Side-chain changes in a nanobody against a RidA family protein

The target, a RidA family protein from Alphaproteobacteria: MSDHRQINPPGFEGYVDDWQMSPGLVANGFLFLTGMTGHFADKPGAPPTPEDQARIAFERVAAVLEEAGCGWSDVVEMTSYHVDIHETLPSFRTVRARVVTQPFPAWTAIGVAALATPGVMHEVRVVARVPDTAPYDHARDV

The starting nanobody, numbered sequentially along its chain: DVQLVESGGGLVQPGGSLRLSCAASESLTLLYNMAWYRQGPGEQRELVAVIDPFSFTGYADSVKGRFTISRDNAKNMVYLLMSNLRPEDTAVYYCNREDPEPWGQGTQVTVSS

Predicted structure:
Amino acid sequence: MSDHRQINPPGFEGYVDDWQMSPGLVANGFLFLTGMTGHFADKPGAPPTPEDQARIAFERVAAVLEEAGCGWSDVVEMTSYHVDIHETLPSFRTVRARVVTQPFPAWTAIGVAALATPGVMHEVRVVARVPDTAPYDHARDV
Amino acid sequence: DVQLVESGGGLVQPGGSLRLSCAASESLTLLYNMAWYRQGPGEQRELVAVIDPFSFTGYADSVKGRFTISRDNAKNMVYLLMSNLRPEDTAVYYCNREDPEPWGQGTQVTVSS
């Protein structure tokens, strides 16, 4: 009896099909996101800077949030991983400041030696609370 | 150490379709953004399509809506499906990672008018 619900926005099929990862998973009223990266820009021809990687990672987080009916104000926890954190965190903070809204999530930022794909400088994982749609409405009432 | 081999090129009529294949090592397709490039006669090599390990894709404007990059992890293959081909698509096509290593032989695509 699982109440788990996979959240898979259009274009994220590779997480499920190739990696056995859910872009998002709803359990017990919370949405758990897989870590999102932005090493790839959707336009070829320019390597993504760490700032561009942050922007793309947040765009991917936003796509999963939206598919689950969540907004940035529903995010309760954020963990972010940074290669070369003392060089890369300032621009990451600037990008993050453009998307996070009150109430701000709990946030941990961690420097790491490497992430799974070479050249990835940031990975962002969030947990969000899925908004309630029916207050005090219980199973079988209607 | 041969890590990628392009194939599937040929002569095709305008408006036709062709699927290129790239046999690549698992470490390349697993870890790296993979790409198709092309080089026409007397031209510089240009990047036309990219795919990342999670299958996010991107395309040059000149090929958007006509070309589709894809991958098959079970076979360690990267593909380029080319549709509605035009004479200006005539080129040698190369598969590589988006931060390219040494080039392979490529595969010739010729669209005859």

No binding measurements enter this account; every structure and every effect is a prediction.

Candidate 1 made four changes in CDR2 of the starting design: P53->T, F54->D, G58->D and Y59->S. They were predicted to render the binder far less potent at binding the target than this parent. No reliable complex emerged, so new contacts could not be read. In the parent, the backbone of P53 hydrogen-bonded to target W19, and F54 lay against target Y15, W19 and M21. Aspartate is a poor chemical match for that hydrophobic patch, although the loss could not be assigned to one change.

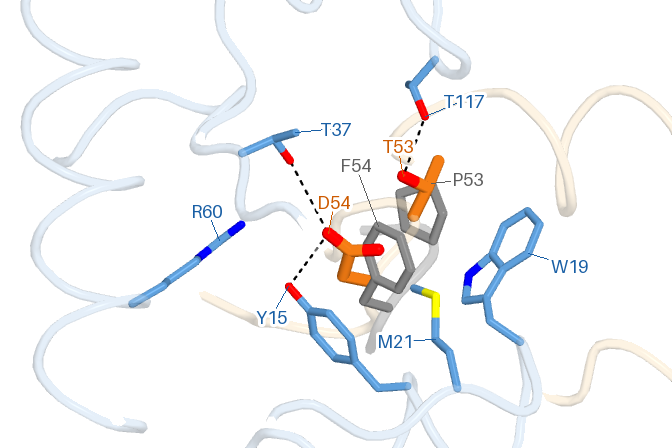
F54->D and P53->T with target Y15, W19 and M21, showing old side chains in gray, new ones in orange and target residues in blue. Each close-up shows one of several predicted models, with close polar atoms joined by dashes; a bond that most other predictions lack is treated as absent in the text.

Candidate 2 combined L31->H and N33->Y in CDR1 with F56->Y and G58->F in CDR2. Predicted affinity went down sharply, and the binder could not be placed with confidence. The parent's N33 donated or accepted a hydrogen bond at target H39, while its F56 rested among target F12, Y15, F40 and R60. Adding bulk at several neighboring sites may have crowded the interface.

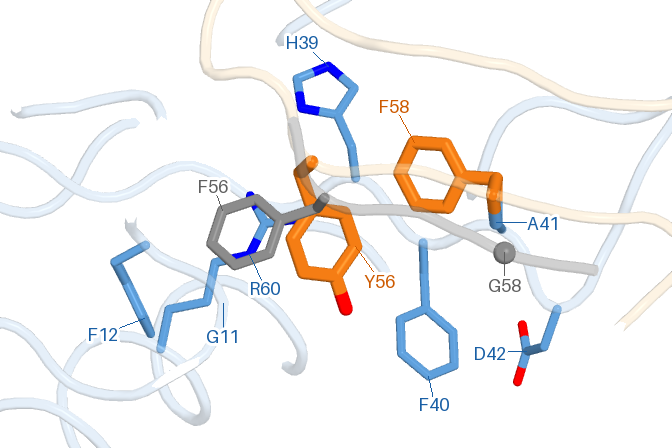
F56->Y and G58->F with target F12, F40, D42 and R60.

Candidate 3 carried L31->G, D52->A, F54->L and G58->P. For the modelled complex, this was a strongly affinity-reducing set, and it left the binder's position uncertain. In CDR2 of the parent, D52 formed a salt bridge with target R60. Alanine cannot supply that charge, and leucine at 54 offers no ring to target Y15 and W19. Either loss could have contributed, as could the altered backbone preferences of glycine and proline.

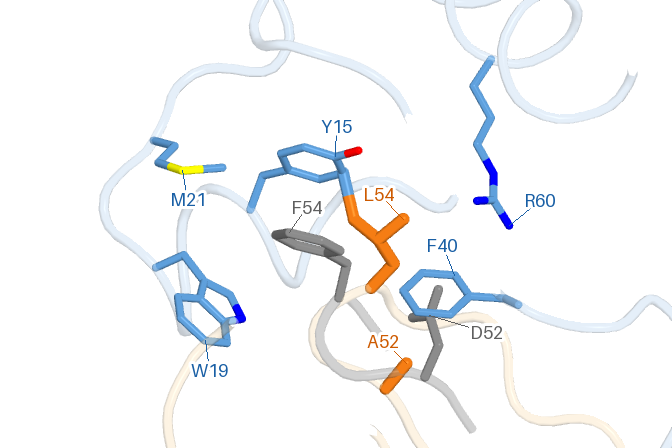
F54->L and D52->A with target Y15, W19, F40 and R60.

Candidate 4 introduced Y32->I, F56->E, G58->K and, in CDR3, E98->I. With these changes, affinity was expected to decrease greatly. There was no dependable structure to inspect, but two contacting rings had been removed: Y32, which leaned on target P118, and F56. A glutamate at 56 might complement target R60, yet it would do little for the aromatic residues nearby. The starting design remained the parent.

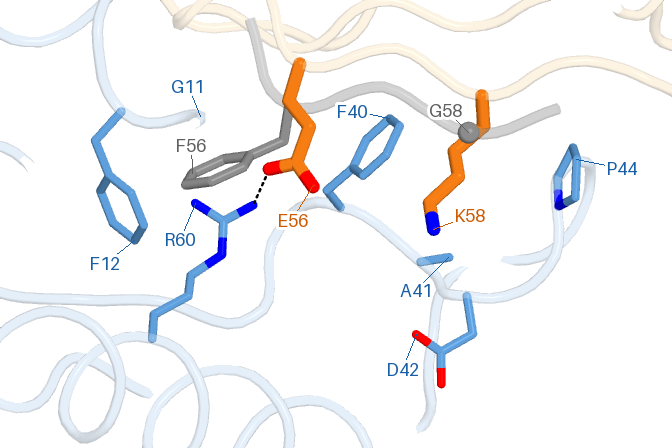
F56->E and G58->K with target F12, F40, P44 and R60.

Candidate 5 was the L30->I, L31->F, D52->E and E98->Y variant, and its computed binding was stronger than the parent's. I30 kept the leucine's contact with target W19. Where L31 had only brushed the target's A116 to P118 loop, F31 reached W19 and made a backbone hydrogen bond to T117. E52 retained the salt bridge to target R60 and, being one carbon longer than aspartate, could also hydrogen-bond to the backbone of target H39 and F40. Y98 settled against target F40, which E98 had only grazed.

Elsewhere, binder P53 gained contact with target T117, F56 lost target F40, and N73 drew back somewhat from target D18. The added rings and longer acid all offered plausible gains, but none was tested alone. All four changes were carried forward in the new parent.

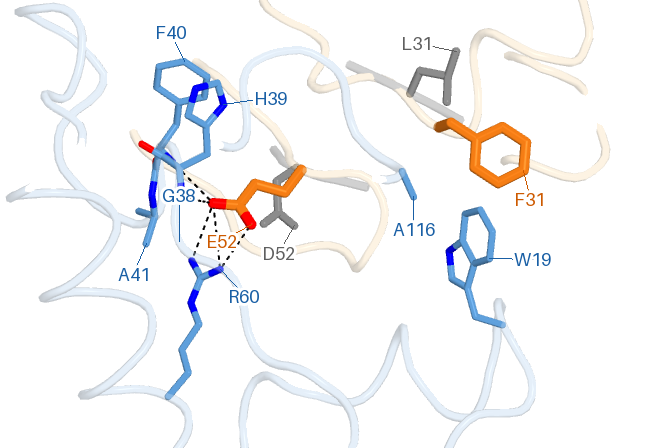
D52->E and L31->F with target W19, H39, F40 and R60.

Candidate 6 made one change in CDR2, S55->R, which was predicted to render the binder more potent at binding than the parent. The serine had scarcely reached target G14. Arginine lay along G14 and formed salt bridges with D17 and D18, two acids in a helical stretch of the target. A long, positive side chain apparently reached charges that serine had left unused. Binder P53 also gained side-chain contact with target W19, and Y98 with target H39. This candidate became the parent.

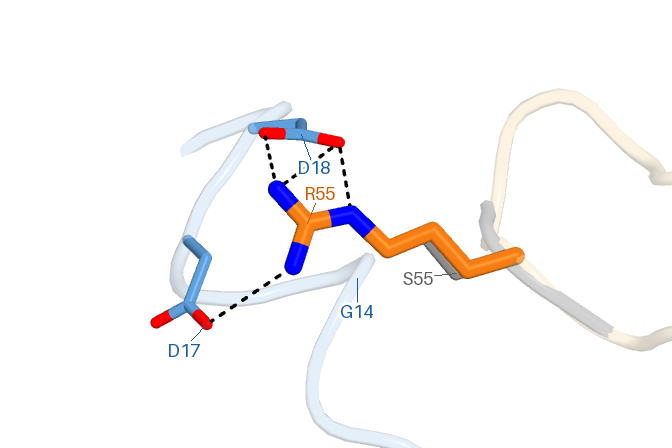
S55->R with target G14, D17 and D18.

Candidate 7 combined N33->P and F54->G with D99->N and P100->S in CDR3. Predicted affinity went down. Glycine at 54 gave up the ring's close fit against target Y15, W19 and M21. P33 kept the asparagine's contacts with target H39 and F40 and added T117, but binder F31 lost its backbone hydrogen bond to T117. Positions 99 and 100 had no lasting contact before or after, so the changes at 33 and 54 were the likelier causes.

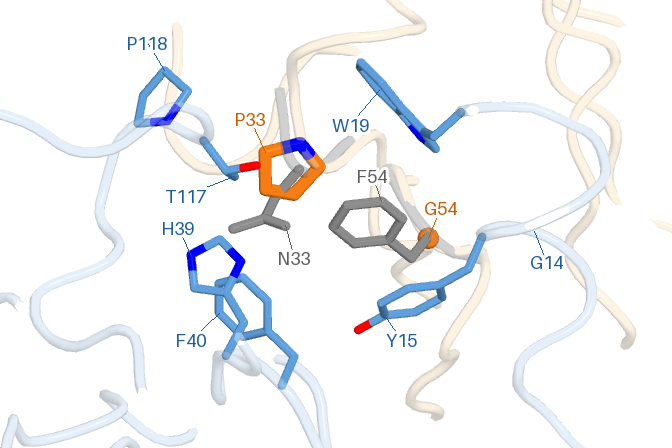
N33->P and F54->G with target Y15, W19, H39, F40 and T117.

Candidate 8 carried only E52->L. In the modelled complex this was a strongly affinity-reducing change, and no trustworthy binding arrangement was found. Leucine is close to glutamate in size, but it can neither pair with target R60 nor accept hydrogen bonds from the backbone of target H39 and F40. Because the change stood alone, it was good evidence that this site depended on the carboxylate's polar interactions.

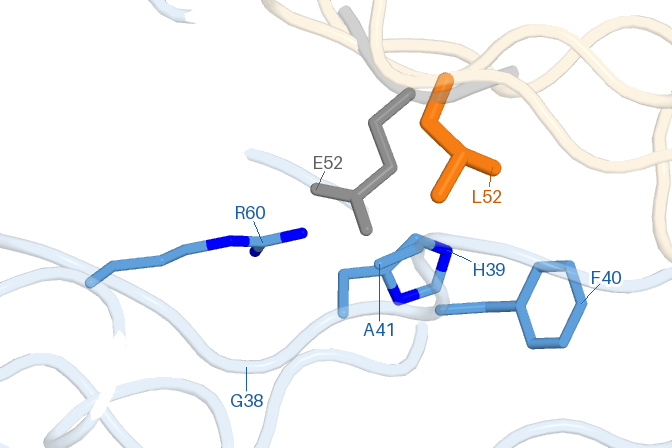
E52->L with target H39, F40 and R60.

Candidate 9 introduced F56->D, G58->F, Y59->Q and Y98->T. With this set, affinity was expected to decrease steeply. D56 formed a salt bridge with target R60 but lost the ring's contacts with target F12 and Y15. F58 spread across the target loop from F40 to P44, which the glycine had hardly met, and Q59 remained marginal. T98 kept target F40 but lost H39, while binder V50 and P53 lost target P44 and T117, respectively. The new salt bridge and loop coverage evidently did not make up for what was surrendered.

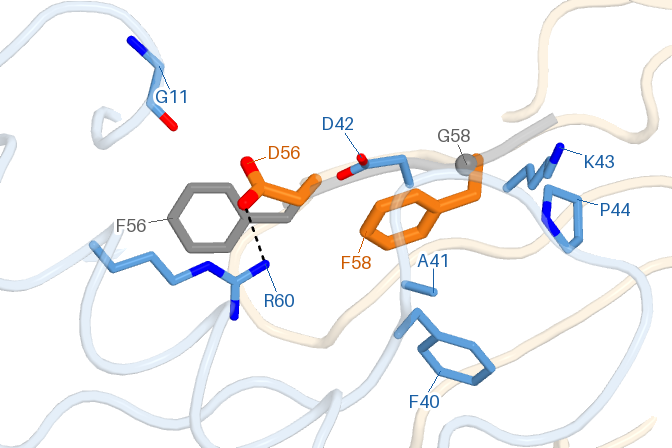
G58->F and F56->D with target F40, D42, P44 and R60.

Candidate 10 was the N33->Y variant, and its computed binding was weaker than the parent's. The tyrosine kept the asparagine's contacts with target H39 and F40, added T117, and hydrogen-bonded to the backbone of H39. These contacts did not explain the decline. A large ring may have fitted awkwardly between the two target loops.

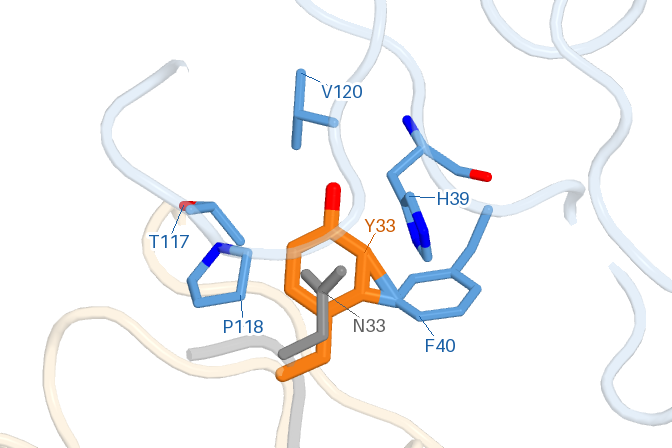
N33->Y with target H39, F40 and T117.

Candidate 11 made the single change N33->P, which was predicted to render the binder less potent at binding than the parent. Proline kept target H39 and exchanged F40 for T117. Binder L47 gained target G45, but V50 lost target P44, and two hydrogen bonds disappeared: binder F31 to target T117, and binder E52 to the backbone of target F40. Proline's constrained backbone may have shifted CDR1 and its neighbors. This change could therefore account for some of the decline in candidate 7.

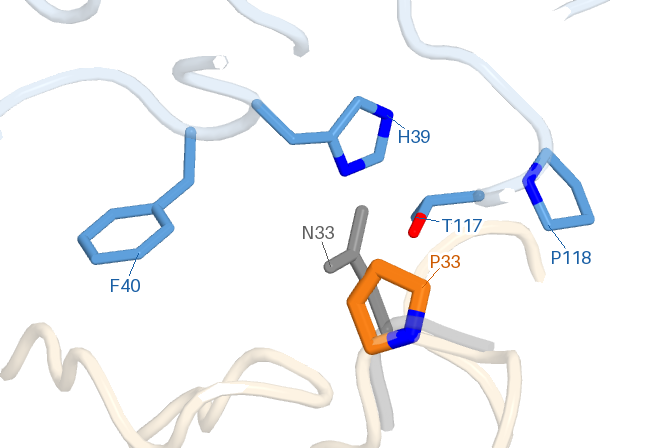
N33->P with target H39, F40, T117 and P118.

Candidate 12 carried F56->Y alone, and predicted affinity went down. The tyrosine stayed against target Y15 and R60 and added a hydrogen bond to Y15, but lost contact with target F12. Accommodating the hydroxyl may have drawn the ring away from F12. Even this conservative change suggested that the site preferred a wholly nonpolar ring.

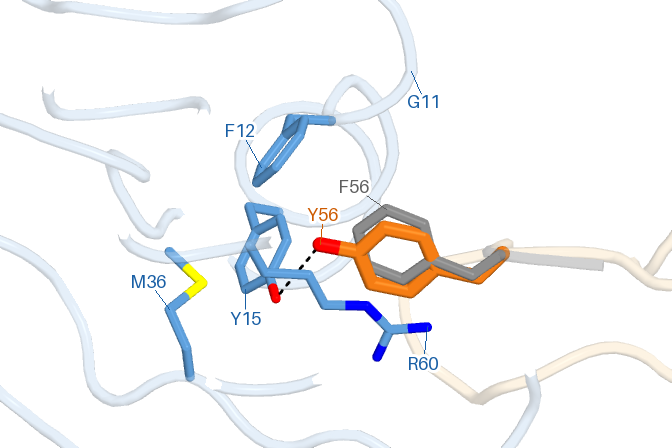
F56->Y with target F12, Y15 and R60.

Candidate 13 combined N33->D, E52->D, F54->A and Y98->L. For the modelled complex, the combination was strongly affinity-reducing. D33 hydrogen-bonded to target H39 but lost F40. D52 still paired with target R60, yet the shorter acid no longer hydrogen-bonded to the backbone of target H39 and F40. A54 kept only target Y15, and L98 only target F40. Shortening three side chains probably thinned the interface in several places at once.

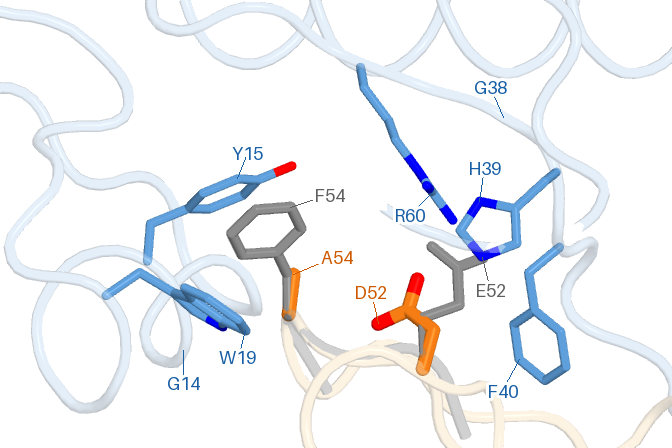
E52->D and F54->A with target Y15, W19, H39, F40 and R60.

Candidate 14 introduced N33->L, P53->M, F54->Y and F56->L. With these changes, affinity was expected to decrease markedly. Y54 preserved the phenylalanine's contacts, and M53 kept its hold on target W19 while trading T117 for A116. However, L33 lost target F40, L56 lost target Y15, and binder E52 lost its hydrogen bond to the F40 backbone. Hydrophobic character alone seemed insufficient without the right shapes, though no single change could be blamed.

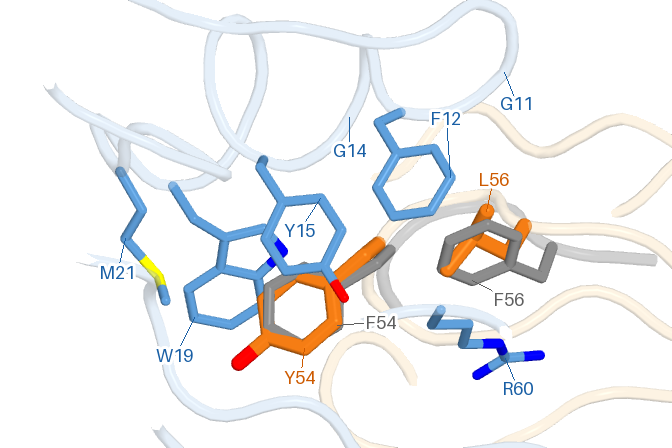
F56->L and F54->Y with target F12, Y15, W19, M21 and R60.

Candidate 15 was the T29->I, N33->E, G58->Y and E101->G variant, and its computed binding was weaker than the parent's. Positions 29 and 101 stayed clear of the target. E33 added a hydrogen bond to target H39 and contact with T117, and Y58 lay against target F40, D42 and P44. Meanwhile, binder V50 lost target P44, P53 lost target T117, and E52 lost its bond to the target's F40 backbone. The larger side chains may have gained their contacts by displacing established ones.

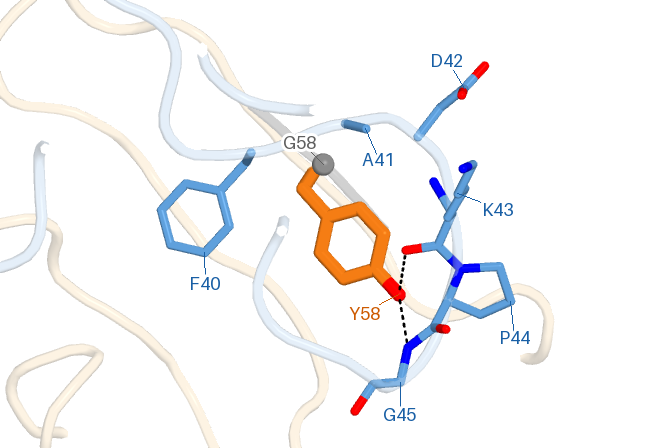
G58->Y with target F40, D42 and P44.

Candidate 16 made the changes F56->L, G58->P, Y59->H and Y98->K. They were predicted to render the binder far less potent at binding than the parent, and no convincing complex was obtained. The set removed the ring facing target F12 and Y15, replaced the ring beside target H39 and F40 with a flexible positive side chain, and put a rigid proline in place of glycine. Any of these could have contributed.

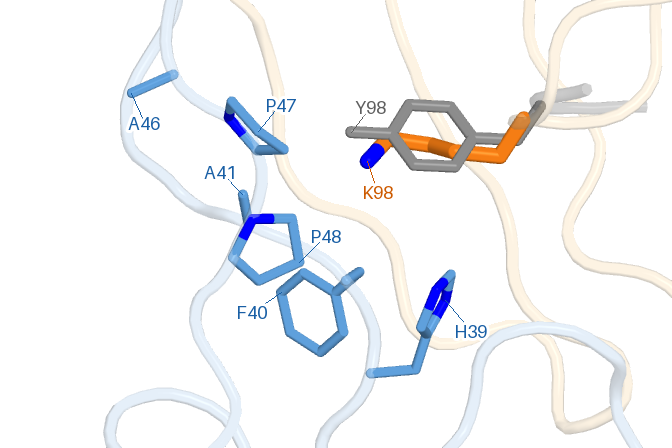
Y98->K with target H39, F40 and A41.

Candidate 17 combined N33->D, R55->G, G58->Y and P100->A. Predicted affinity went down. Glycine at 55 abandoned the salt bridges to target D17 and D18, a likely cost given candidate 6. D33 added a hydrogen bond to target H39, and A100 stayed away from the interface. Y58 reached target A41 and P44, but binder Y98 lost target H39 and binder V50 lost target P44. That last loss had also accompanied a ring at 58 in candidates 9 and 15.

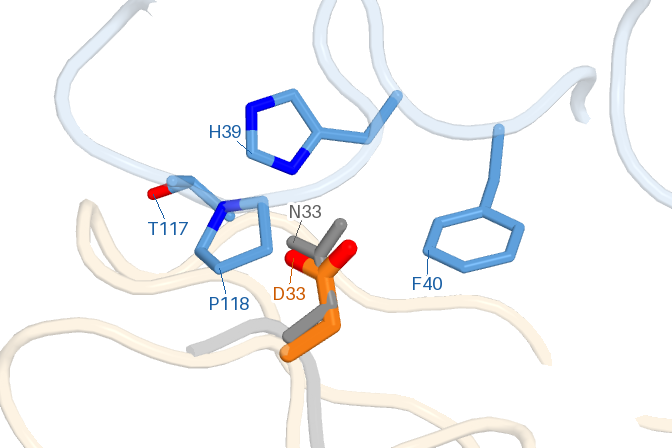
N33->D with target H39, F40 and T117.

Candidate 18 carried V50->N, F54->Y, F56->Q and Y98->I. In the modelled complex, this was a strongly affinity-reducing set. N50 gave up the valine's nonpolar contacts with target F40 and P44. Q56 hydrogen-bonded to target R60 but left F12 and Y15, and I98 traded target F40 for A41. Y54 kept its hydrophobic partners and added a backbone hydrogen bond to target G14. Binder N33 exchanged its close fit against target H39 and F40 for a hydrogen bond to the H39 backbone, and E52 lost its bond to F40. The new polar contacts apparently could not offset the broad retreat from the target's aromatic residues.

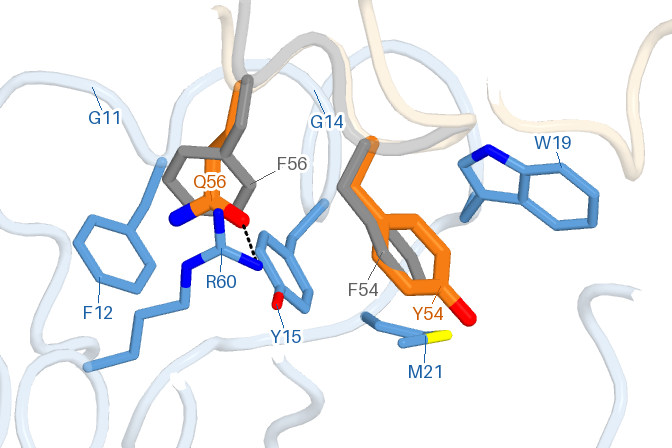
F54->Y and F56->Q with target F12, G14, Y15, W19 and R60.

The best design overall was candidate 6, which carried L30->I, L31->F, D52->E, S55->R and E98->Y. Its complex was modelled with confidence, and it was predicted to bind far better than the starting design.

Its sequence: DVQLVESGGGLVQPGGSLRLSCAASESLTIFYNMAWYRQGPGEQRELVAVIEPFRFTGYADSVKGRFTISRDNAKNMVYLLMSNLRPEDTAVYYCNRYDPEPWGQGTQVTVSS

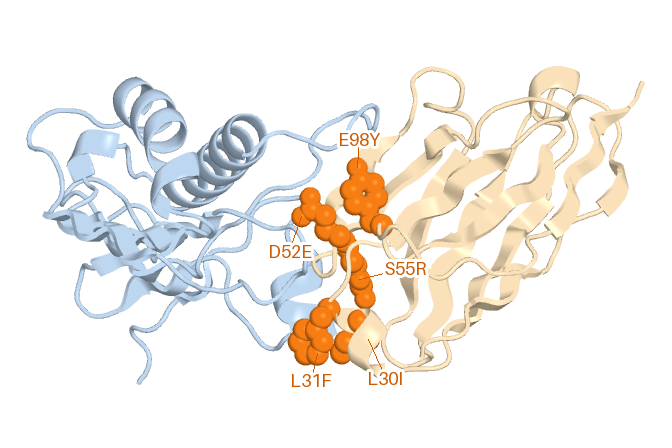
The whole final complex, with the target in pale blue, the binder in pale orange and the side chains that differ from the start as orange spheres.

The predictions favored a binder that covered the target's aromatic residues with well-fitted nonpolar side chains. Binder F54 met target Y15, W19 and M21, with I30, F31 and P53 also gathered around W19. Binder F56 met target F12, Y15 and R60, and phenylalanine did better there than tyrosine. Binder N33 and Y98 covered target H39 and F40, supported by V50 against F40 and P44. At the margins, binder Y32 met target P118, L47 met P44, D61 paired with K43, and N73 hydrogen-bonded to D18.

Two charged positions had the clearest support from single changes. Position 52 favored an acid, with glutamate reaching both target R60 and the H39 and F40 backbone, and position 55 favored arginine opposite target D17 and D18. The predictions argued against leucine at 52, tyrosine or proline at 33, and a hydroxyl on the ring at 56. Shrinking F54 or Y98 and replacing G58 also looked unpromising, though these were tried only in combinations. Extra hydrogen bonds or wider coverage generally did not pay when they came at the expense of the existing fit.